Q: The target is a TIGR04540 family protein from Bacillales: MQVKMFYRTQREVGIIINQIVDAYWDEEICEKGLINQITRLYTNNKDRIYKGNEFTTVLKQQCGKRRLEVVERIINMQQTKQSIHK

The starting binder is a nanobody: EVQLVESGGGLVQPGGSLRLSCAASGSIFSIGDQAWYRQAPGKGRELVAGIDYRGSTNYADSVKGRFTISRDNAKNTLYLQMNSLRPEDTAVYYCAFSLGGGLFGGGLAYWGQGTLVTVSS

Predicted complex (target, then binder):
Amino acid sequence: MQVKMFYRTQREVGIIINQIVDAYWDEEICEKGLINQITRLYTNNKDRIYKGNEFTTVLKQQCGKRRLEVVERIINMQQTKQSIHK
Amino acid sequence: EVQLVESGGGLVQPGGSLRLSCAASGSIFSIGDQAWYRQAPGKGRELVAGIDYRGSTNYADSVKGRFTISRDNAKNTLYLQMNSLRPEDTAVYYCAFSLGGGLFGGGLAYWGQGTLVTVSS
């Protein structure tokens, strides 16, 4: 599994989210790998992941609620550590 | 990696109380979901109580009003307070953790070794 720094489309990002989360659930990557890869993906592709306070419609359709909960929890954890909004 | 160790089981008379503890390791305890399961002899493993990462709880009907799940994220510890114990509560109790729904049918769940609770006269 290879994760680029930047992707062109929301569909491409959705595919990568699915691969990362599924790899964690399949024990192919550890907790640190999951956190690092999701954080890197989010940091470099924010506008393809979020529109305002919500995931983009493409991601909602491509990833499903359970995978996006994992993504959201990780993003929120990292923002709480580094953000004045919490 | 999450590792889970239960403690607090033992022999108790009907009507008594026990408090189970589950010590967890790892960096994602606070953003995951936790639950207590139990397995009586000759039966399948069943959910007793769950707590999600936001603190929302749910309980099996058989334990509502008697058992309380709680969590201390600073100590990475999950608890089950068991009051008004009955012989039917006799089981091995397991602590469980998941990020992303493994406790509810999708993905990875971590389990402890279990702690035995025996409720008998």

Where do they meet?

A: At a mostly helical site. The binder's CDR1 loop lies against target Glu31, Ile35, Arg73, Ile74 and Met77, CDR2 touches Arg73, and CDR3 meets Tyr24, Trp25, Glu27 and Val70. Numbering is sequential along each chain, not an antibody scheme. All structures and outcomes here are computed predictions, not measurements.

Q: The first trial changes binder Phe104 to Trp and Leu108 to Tyr. Phe104 has no stable contact, while Leu108 rests against target Tyr24, Trp25 and Glu27. What happens?

A: The modelled interface is about as good as before, so the start remains the running best. Trp104 finds no steady partner either, and Tyr108 keeps Trp25 and Glu27 but loses Tyr24.

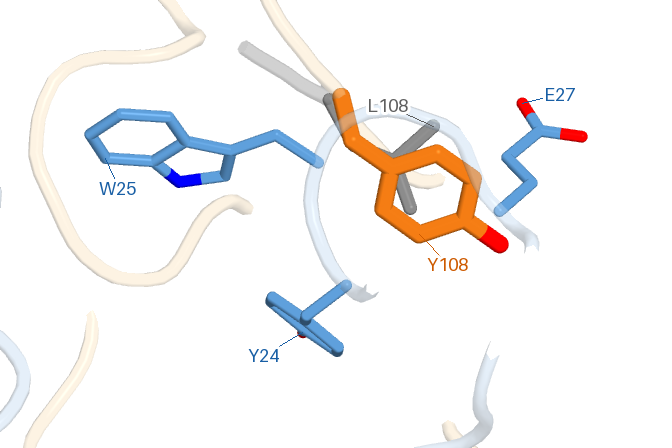
Leu108 to Tyr beside target Tyr24, Trp25 and Glu27, with the old side chain gray, the new orange and the target blue. The close-ups each come from a single predicted structure, whose polar contacts are dashed; the text counts only contacts that most of the models share.

Q: Tyr53 in CDR2 lies against target Arg73. What about Tyr53 to Glu?

A: It is predicted to bind worse and is dropped. No reliable pose emerges. An acid near arginine looks attractive, but may not replace the broad surface of a ring.

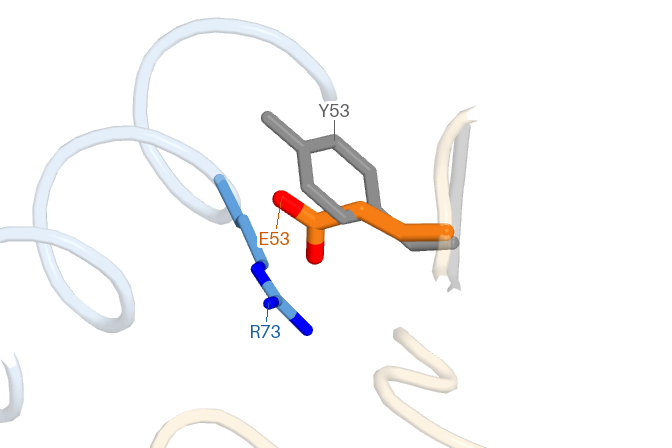
Tyr53 to Glu near target Arg73, overlaid on the earlier pose.

Q: Next come Ser27 to Leu in CDR1 and Leu108 to Arg in CDR3. Ser27 grazes target Glu31 and Ile35, and Leu108 touches Tyr24, Trp25 and Glu27.

A: This is expected to be a stronger binder and becomes the running best. Leu27 settles against Glu31. Arg108 keeps leucine's contacts and adds hydrogen bonds to the backbone of target Tyr24 and Ile29. Its long stem and polar tip plausibly suit this spot, though either mutation could contribute.

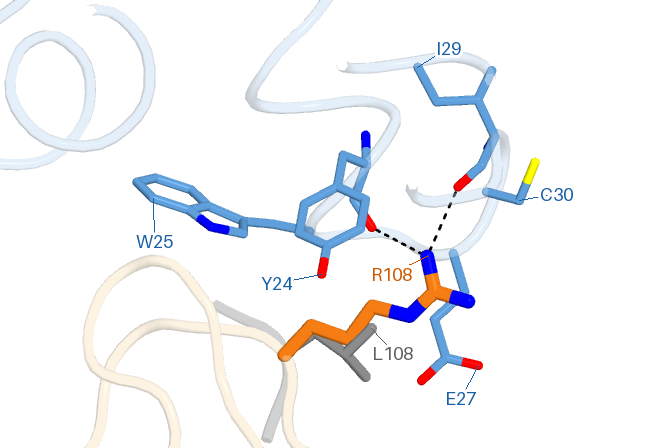
Leu108 to Arg among target Tyr24, Trp25, Glu27, Ile29 and Cys30.

Q: And Asp33 to His with Tyr53 to Asp? Asp33 forms a salt bridge with target Arg73, which Tyr53 also touches.

A: The design is predicted to bind far worse, with no dependable pose, and is discarded. Removing both the countercharge and the ring probably leaves Arg73 poorly held.

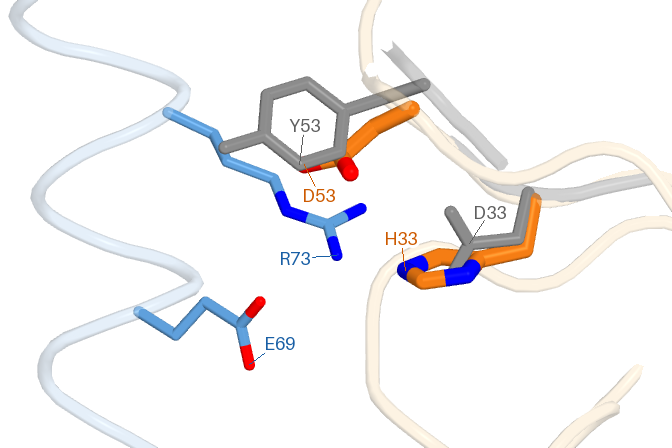
Asp33 to His and Tyr53 to Asp near target Glu69 and Arg73, overlaid on the earlier pose.

Q: Asp52 in CDR2 has no lasting contact with the target. What does Asp52 to Thr do?

A: The modelled interface improves, and Thr52 joins the running best. It makes no steady contact either, so contacts don't explain the gain. Loop shape or the lost negative charge might.

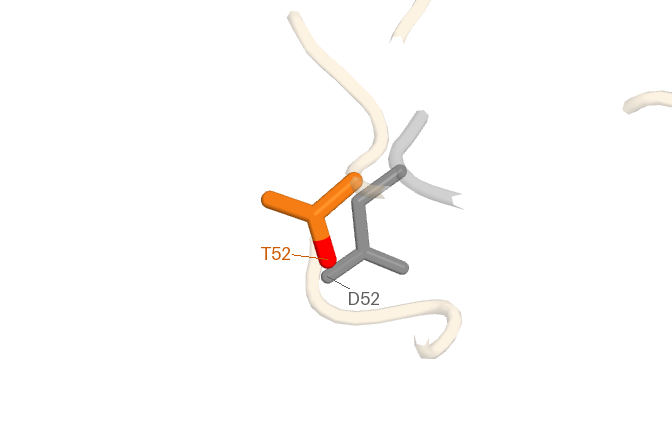
Asp52 to Thr, with no target residue close enough to draw.

Q: Now Ile31 to Arg and Gly101 to Glu. Ile31 nestles against target Ile35, Arg73 and Met77, with a backbone hydrogen bond to Arg73. Gly101 skims target Arg66.

A: A much weaker binder is expected, and neither mutation stays. The pose is unresolved. A positive charge on a greasy patch beside Arg73 is a likely problem, but Glu101 may share the blame.

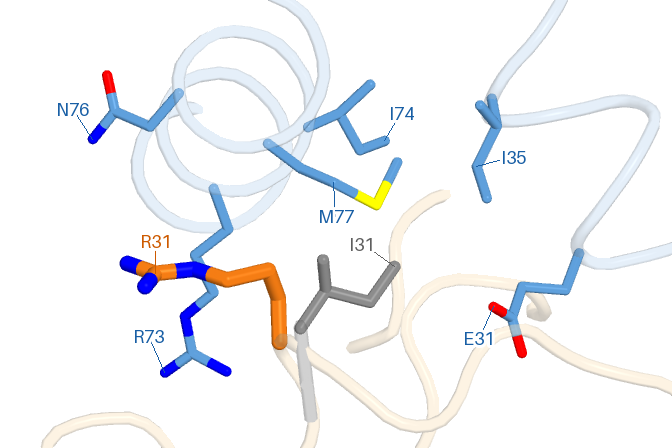
Ile31 to Arg near target Ile35, Arg73, Ile74 and Met77, overlaid on the earlier pose.

Q: What about Leu27 to Phe with Gly107 to Leu? Leu27 touches target Glu31, and Gly107 only brushes Trp25 and Arg66.

A: Binding is predicted to be worse, so both are dropped. Phe27 keeps Glu31, Leu107 presses against Trp25 and Arg66, and binder Arg54 gains a salt bridge to target Glu72. The added contacts don't explain the decline; perhaps CDR3 needs glycine's flexibility here.

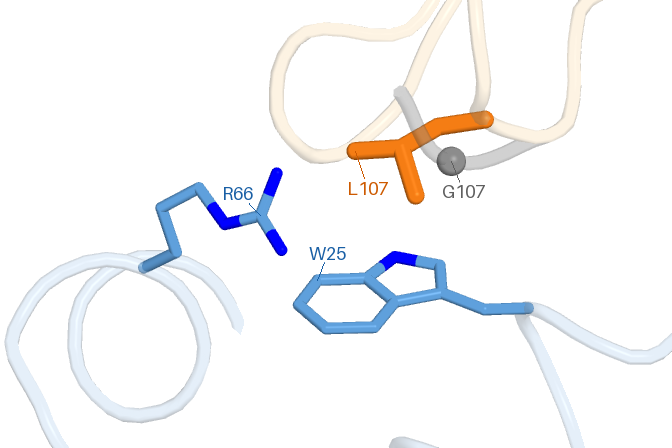
Gly107 to Leu beside target Trp25 and Arg66.

Q: Gly32 sits lightly against target Arg73, and Tyr53 more firmly. How do Gly32 to Thr and Tyr53 to Ile fare?

A: The modelled interface deteriorates, and the running best stands. Both positions touch Arg73 much as before, but binder Ile31 loses its packing against target Ile35 and Arg73. Binder Leu99's backbone hydrogen bond moves from Trp25 to Arg73, and binder Asp33 nears the like-charged target Glu69. The branched side chains may unsettle their neighbours.

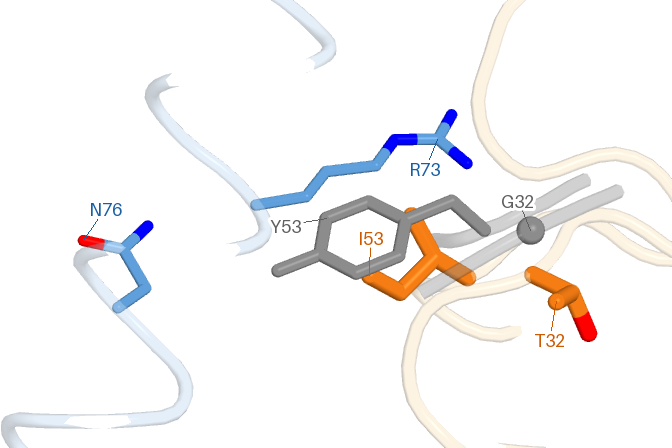
Gly32 to Thr and Tyr53 to Ile near target Arg73 and Asn76.

Q: The next trial pairs Gly32 to Ala with Leu99 to Val. Gly32 grazes target Arg73. Leu99, in CDR3, touches Tyr24 and Val70 and hydrogen-bonds through its backbone to Trp25.

A: The pair is predicted to bind better and enters the running best. Both positions keep their contacts. Elsewhere, binder Val2, Leu27 and Ile31 gain packing against target Glu31, Ile35 and Ile74 respectively, while CDR1 lets go of Met77 and a hydrogen bond to Glu31. The loops may seat more comfortably, though the credit can't be divided.

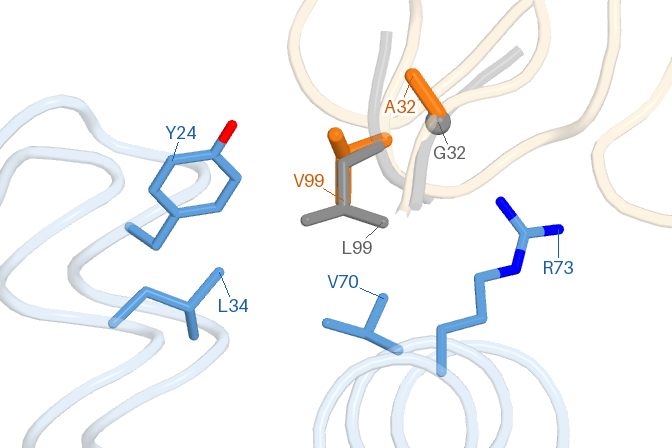
Leu99 to Val and Gly32 to Ala near target Tyr24, Leu34, Val70 and Arg73.

Q: And Ser30 to Glu with Gly101 to Ile? Ser30 just reaches target Met77, and Gly101 just reaches Arg66.

A: This is expected to be a weaker binder and is set aside. Glu30 and Ile101 make fuller contact with those same partners, but binder Tyr110 loses its packing against target Tyr24. Gains at the rim may come at the expense of that aromatic contact.

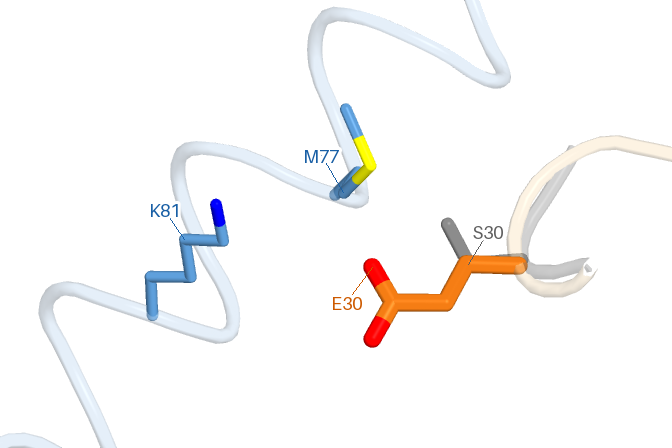
Ser30 to Glu near target Met77 and Lys81.

Q: Arg108 lies against target Tyr24, Trp25 and Glu27 and hydrogen-bonds to the backbone of Tyr24 and Ile29. What about Arg108 to Met alone?

A: The modelled interface deteriorates sharply, so arginine stays. No pose is trustworthy. Methionine is long and flexible too, but lacks the charge and hydrogen-bond donors, suggesting that this design relies on arginine's tip.

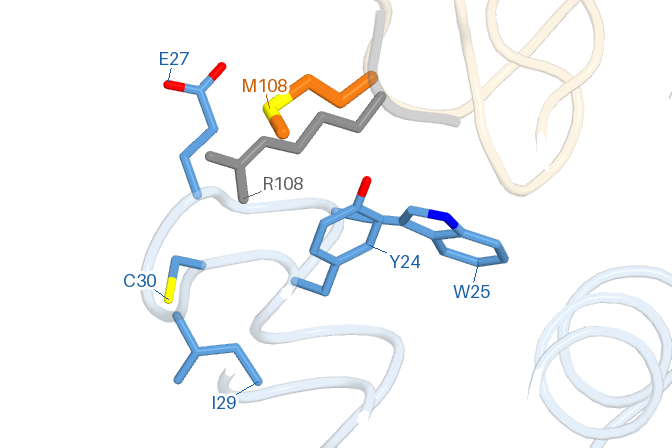
Arg108 to Met near target Tyr24, Trp25, Glu27, Ile29 and Cys30.

Q: And Arg108 to Phe, placing a ring by those same target residues?

A: It is predicted to bind far worse and is rejected. Phe108 holds no steady contact, and the pose shifts: binder Leu27 and Ile31 leave target Ile35, while Tyr53 meets target Glu69. Leucine and tyrosine did make contact here in earlier designs, so the cost probably reflects losing arginine's anchoring in this context.

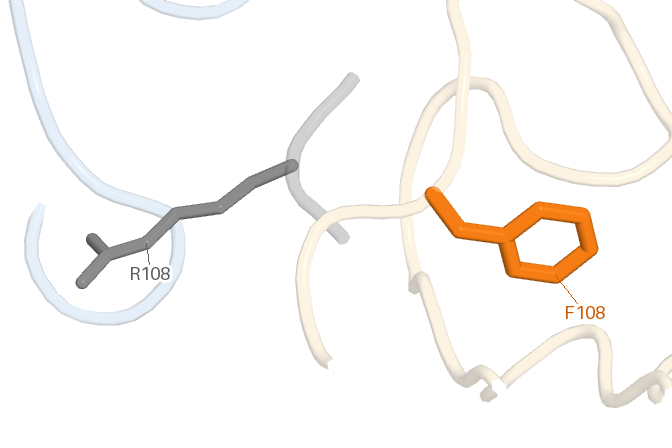
Arg108 to Phe with the old binder overlaid on the new pose and no target residue close enough to draw.

Q: In the running best, Tyr53 touches target Arg73 and Arg54 has a salt bridge to target Glu72. What do Tyr53 to Met and Arg54 to Lys do?

A: They are expected to make a much weaker binder, and neither is kept. Met53 still touches Arg73, but Lys54 has no steady partner, and binder Tyr110 loses its packing against target Tyr24. Lysine's shorter reach may matter, as may the missing ring.

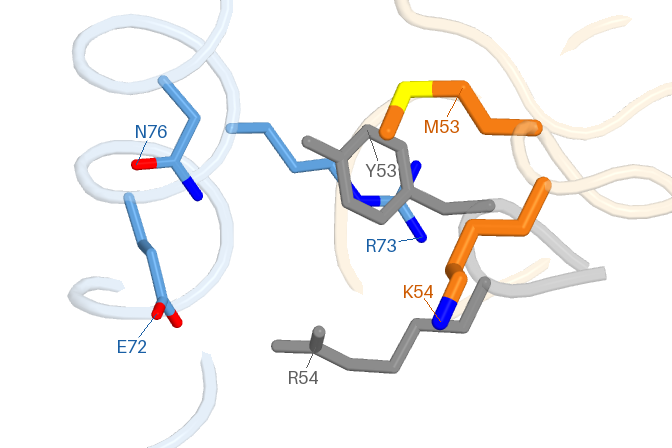
Tyr53 to Met and Arg54 to Lys near target Glu72, Arg73 and Asn76.

Q: What about Gly101 to Gln alone, where glycine skims target Arg66?

A: Predicted binding is essentially unchanged, and the running best keeps glycine. Gln101 rests against target Trp25, and binder Ile31 regains target Met77. The position evidently has room for a side chain, but this one brings no clear benefit.

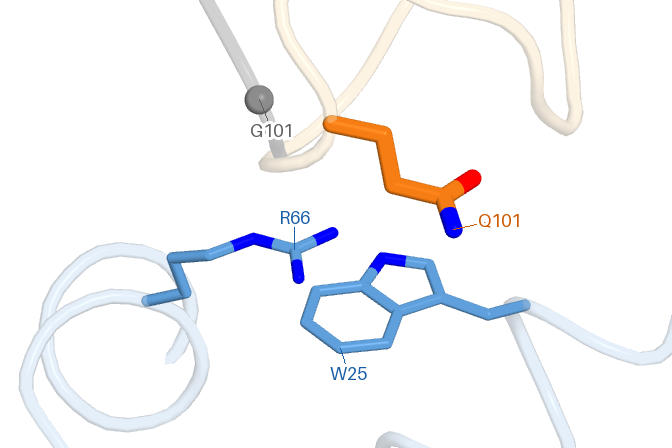
Gly101 to Gln near target Trp25 and Arg66.

Q: Tyr110 in CDR3 both leans on and hydrogen-bonds to target Tyr24. How does Tyr110 to Val fare?

A: The modelled interface deteriorates, so tyrosine remains. Val110 only brushes target Glu31, and binder Val99 also loses Tyr24. Valine has neither the reach nor the hydroxyl, and the ring probably helps support the neighbouring contact.

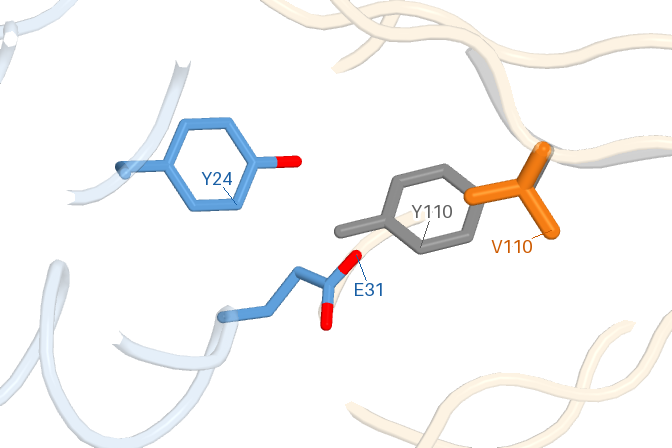
Tyr110 to Val near target Tyr24 and Glu31.

Q: Now Asp33 to Pro and Arg108 to Asn. Asp33 pairs with target Arg73, and Arg108 engages Tyr24, Trp25, Glu27 and Ile29.

A: The variant is predicted to bind much worse and is discarded. It has no convincing pose. Proline cannot form the salt bridge, and asparagine is probably too short for arginine's hydrogen bonds. Either loss could be responsible.

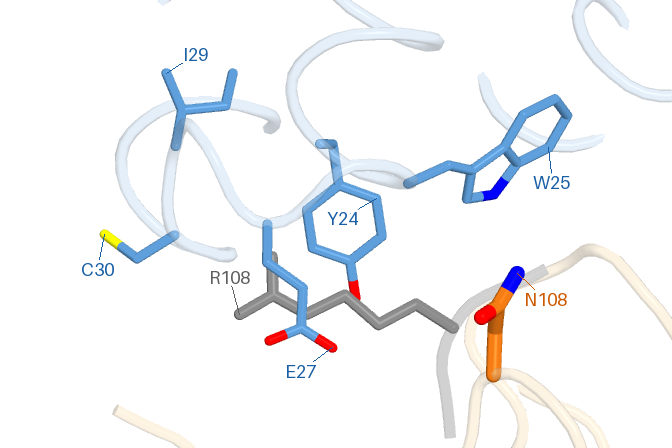
Arg108 to Asn near target Tyr24, Trp25, Glu27 and Ile29, overlaid on the earlier pose.

Q: And Ile28 to His with Val99 to Gly? Ile28 lies against target Glu31. Val99 touches Tyr24 and Val70, with its backbone bonded to Trp25.

A: A far weaker binder is expected, and both are dropped. Its placement is uncertain. Glycine probably leaves a gap at Tyr24 and Val70, while histidine's effect can't be separated out.

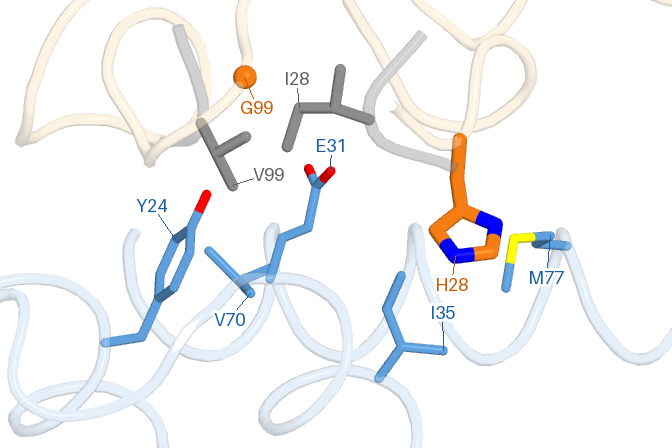
Ile28 to His and Val99 to Gly near target Tyr24, Glu31, Ile35 and Val70.

Q: What about Tyr53 to Phe with Arg108 to Phe? The old residues meet target Arg73 and the stretch from Tyr24 to Ile29, respectively.

A: The modelled interface deteriorates badly, with no settled pose, and the running best is unchanged. Phe108 alone already had a large predicted cost, so this says little about Tyr53's hydroxyl.

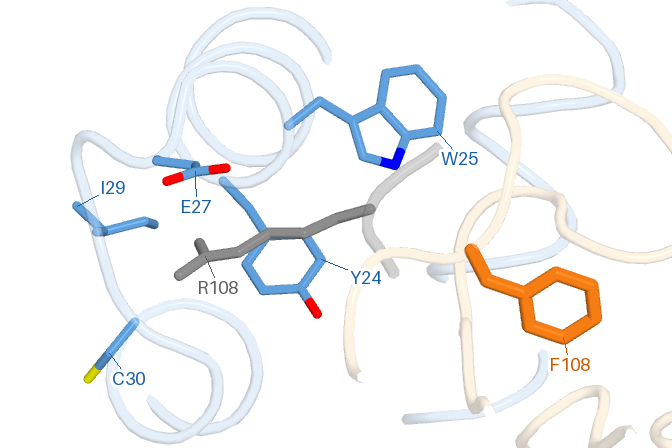
Arg108 to Phe near target Tyr24, Trp25, Glu27 and Ile29, overlaid on the earlier pose.

Q: And Val99 to Trp with Gly106 to Tyr? Val99 sits against target Tyr24 and Val70, and Gly106 grazes Arg66.

A: This is predicted to bind far worse and is not kept. No credible pose appears. Tryptophan may overfill a space that accepts valine or leucine, and Tyr106 may restrict the loop.

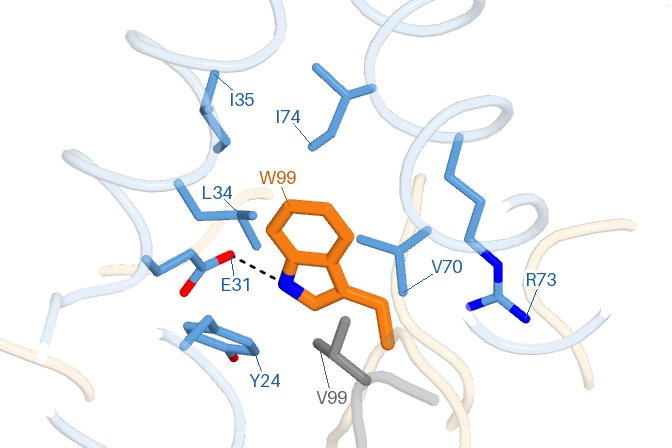
Val99 to Trp among target Tyr24, Leu34, Ile35, Val70 and Ile74.

Q: Which design is best overall?

A: The one carrying Ser27 to Leu, Gly32 to Ala, Asp52 to Thr, Leu99 to Val and Leu108 to Arg. It is predicted to bind far better than the start, with moderate confidence in its modelled interface.

Its sequence is: EVQLVESGGGLVQPGGSLRLSCAASGLIFSIADQAWYRQAPGKGRELVAGITYRGSTNYADSVKGRFTISRDNAKNTLYLQMNSLRPEDTAVYYCAFSVGGGLFGGGRAYWGQGTLVTVSS

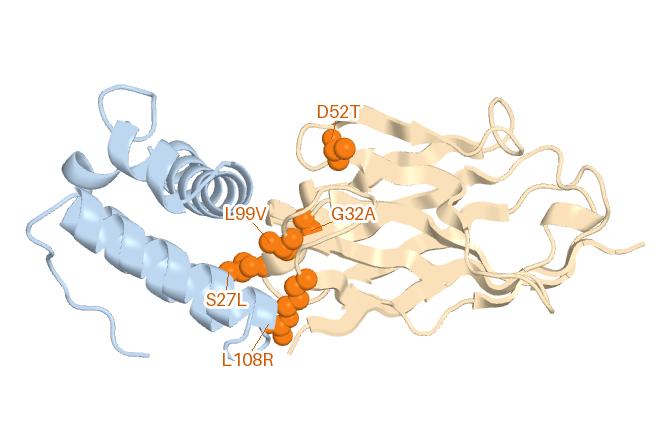
The final complex, with the target pale blue, the binder pale orange and the changed side chains as orange spheres.

Q: What does this target want from a binder?

A: Around target Tyr24 and Trp25, the predictions favor arginine at binder position 108 for backbone hydrogen bonds, tyrosine at 110, and a modest aliphatic residue at 99. Around target Arg73 and Glu72, they favor keeping binder Asp33, Tyr53 and Arg54, although only Tyr53 is varied alone. The best design also lays aliphatic residues at 27, 28 and 31 along target Glu31, Ile35 and Ile74, with a small alanine at 32. Threonine is favored over aspartate at 52.

The predictions argue against replacing Arg108, shrinking Tyr110 or putting an acid at 53. Less certainly, since the mutations come in pairs, they disfavor a charge at 31, extremes of size at 99 and bulky hydrophobic replacements for the CDR3 glycines.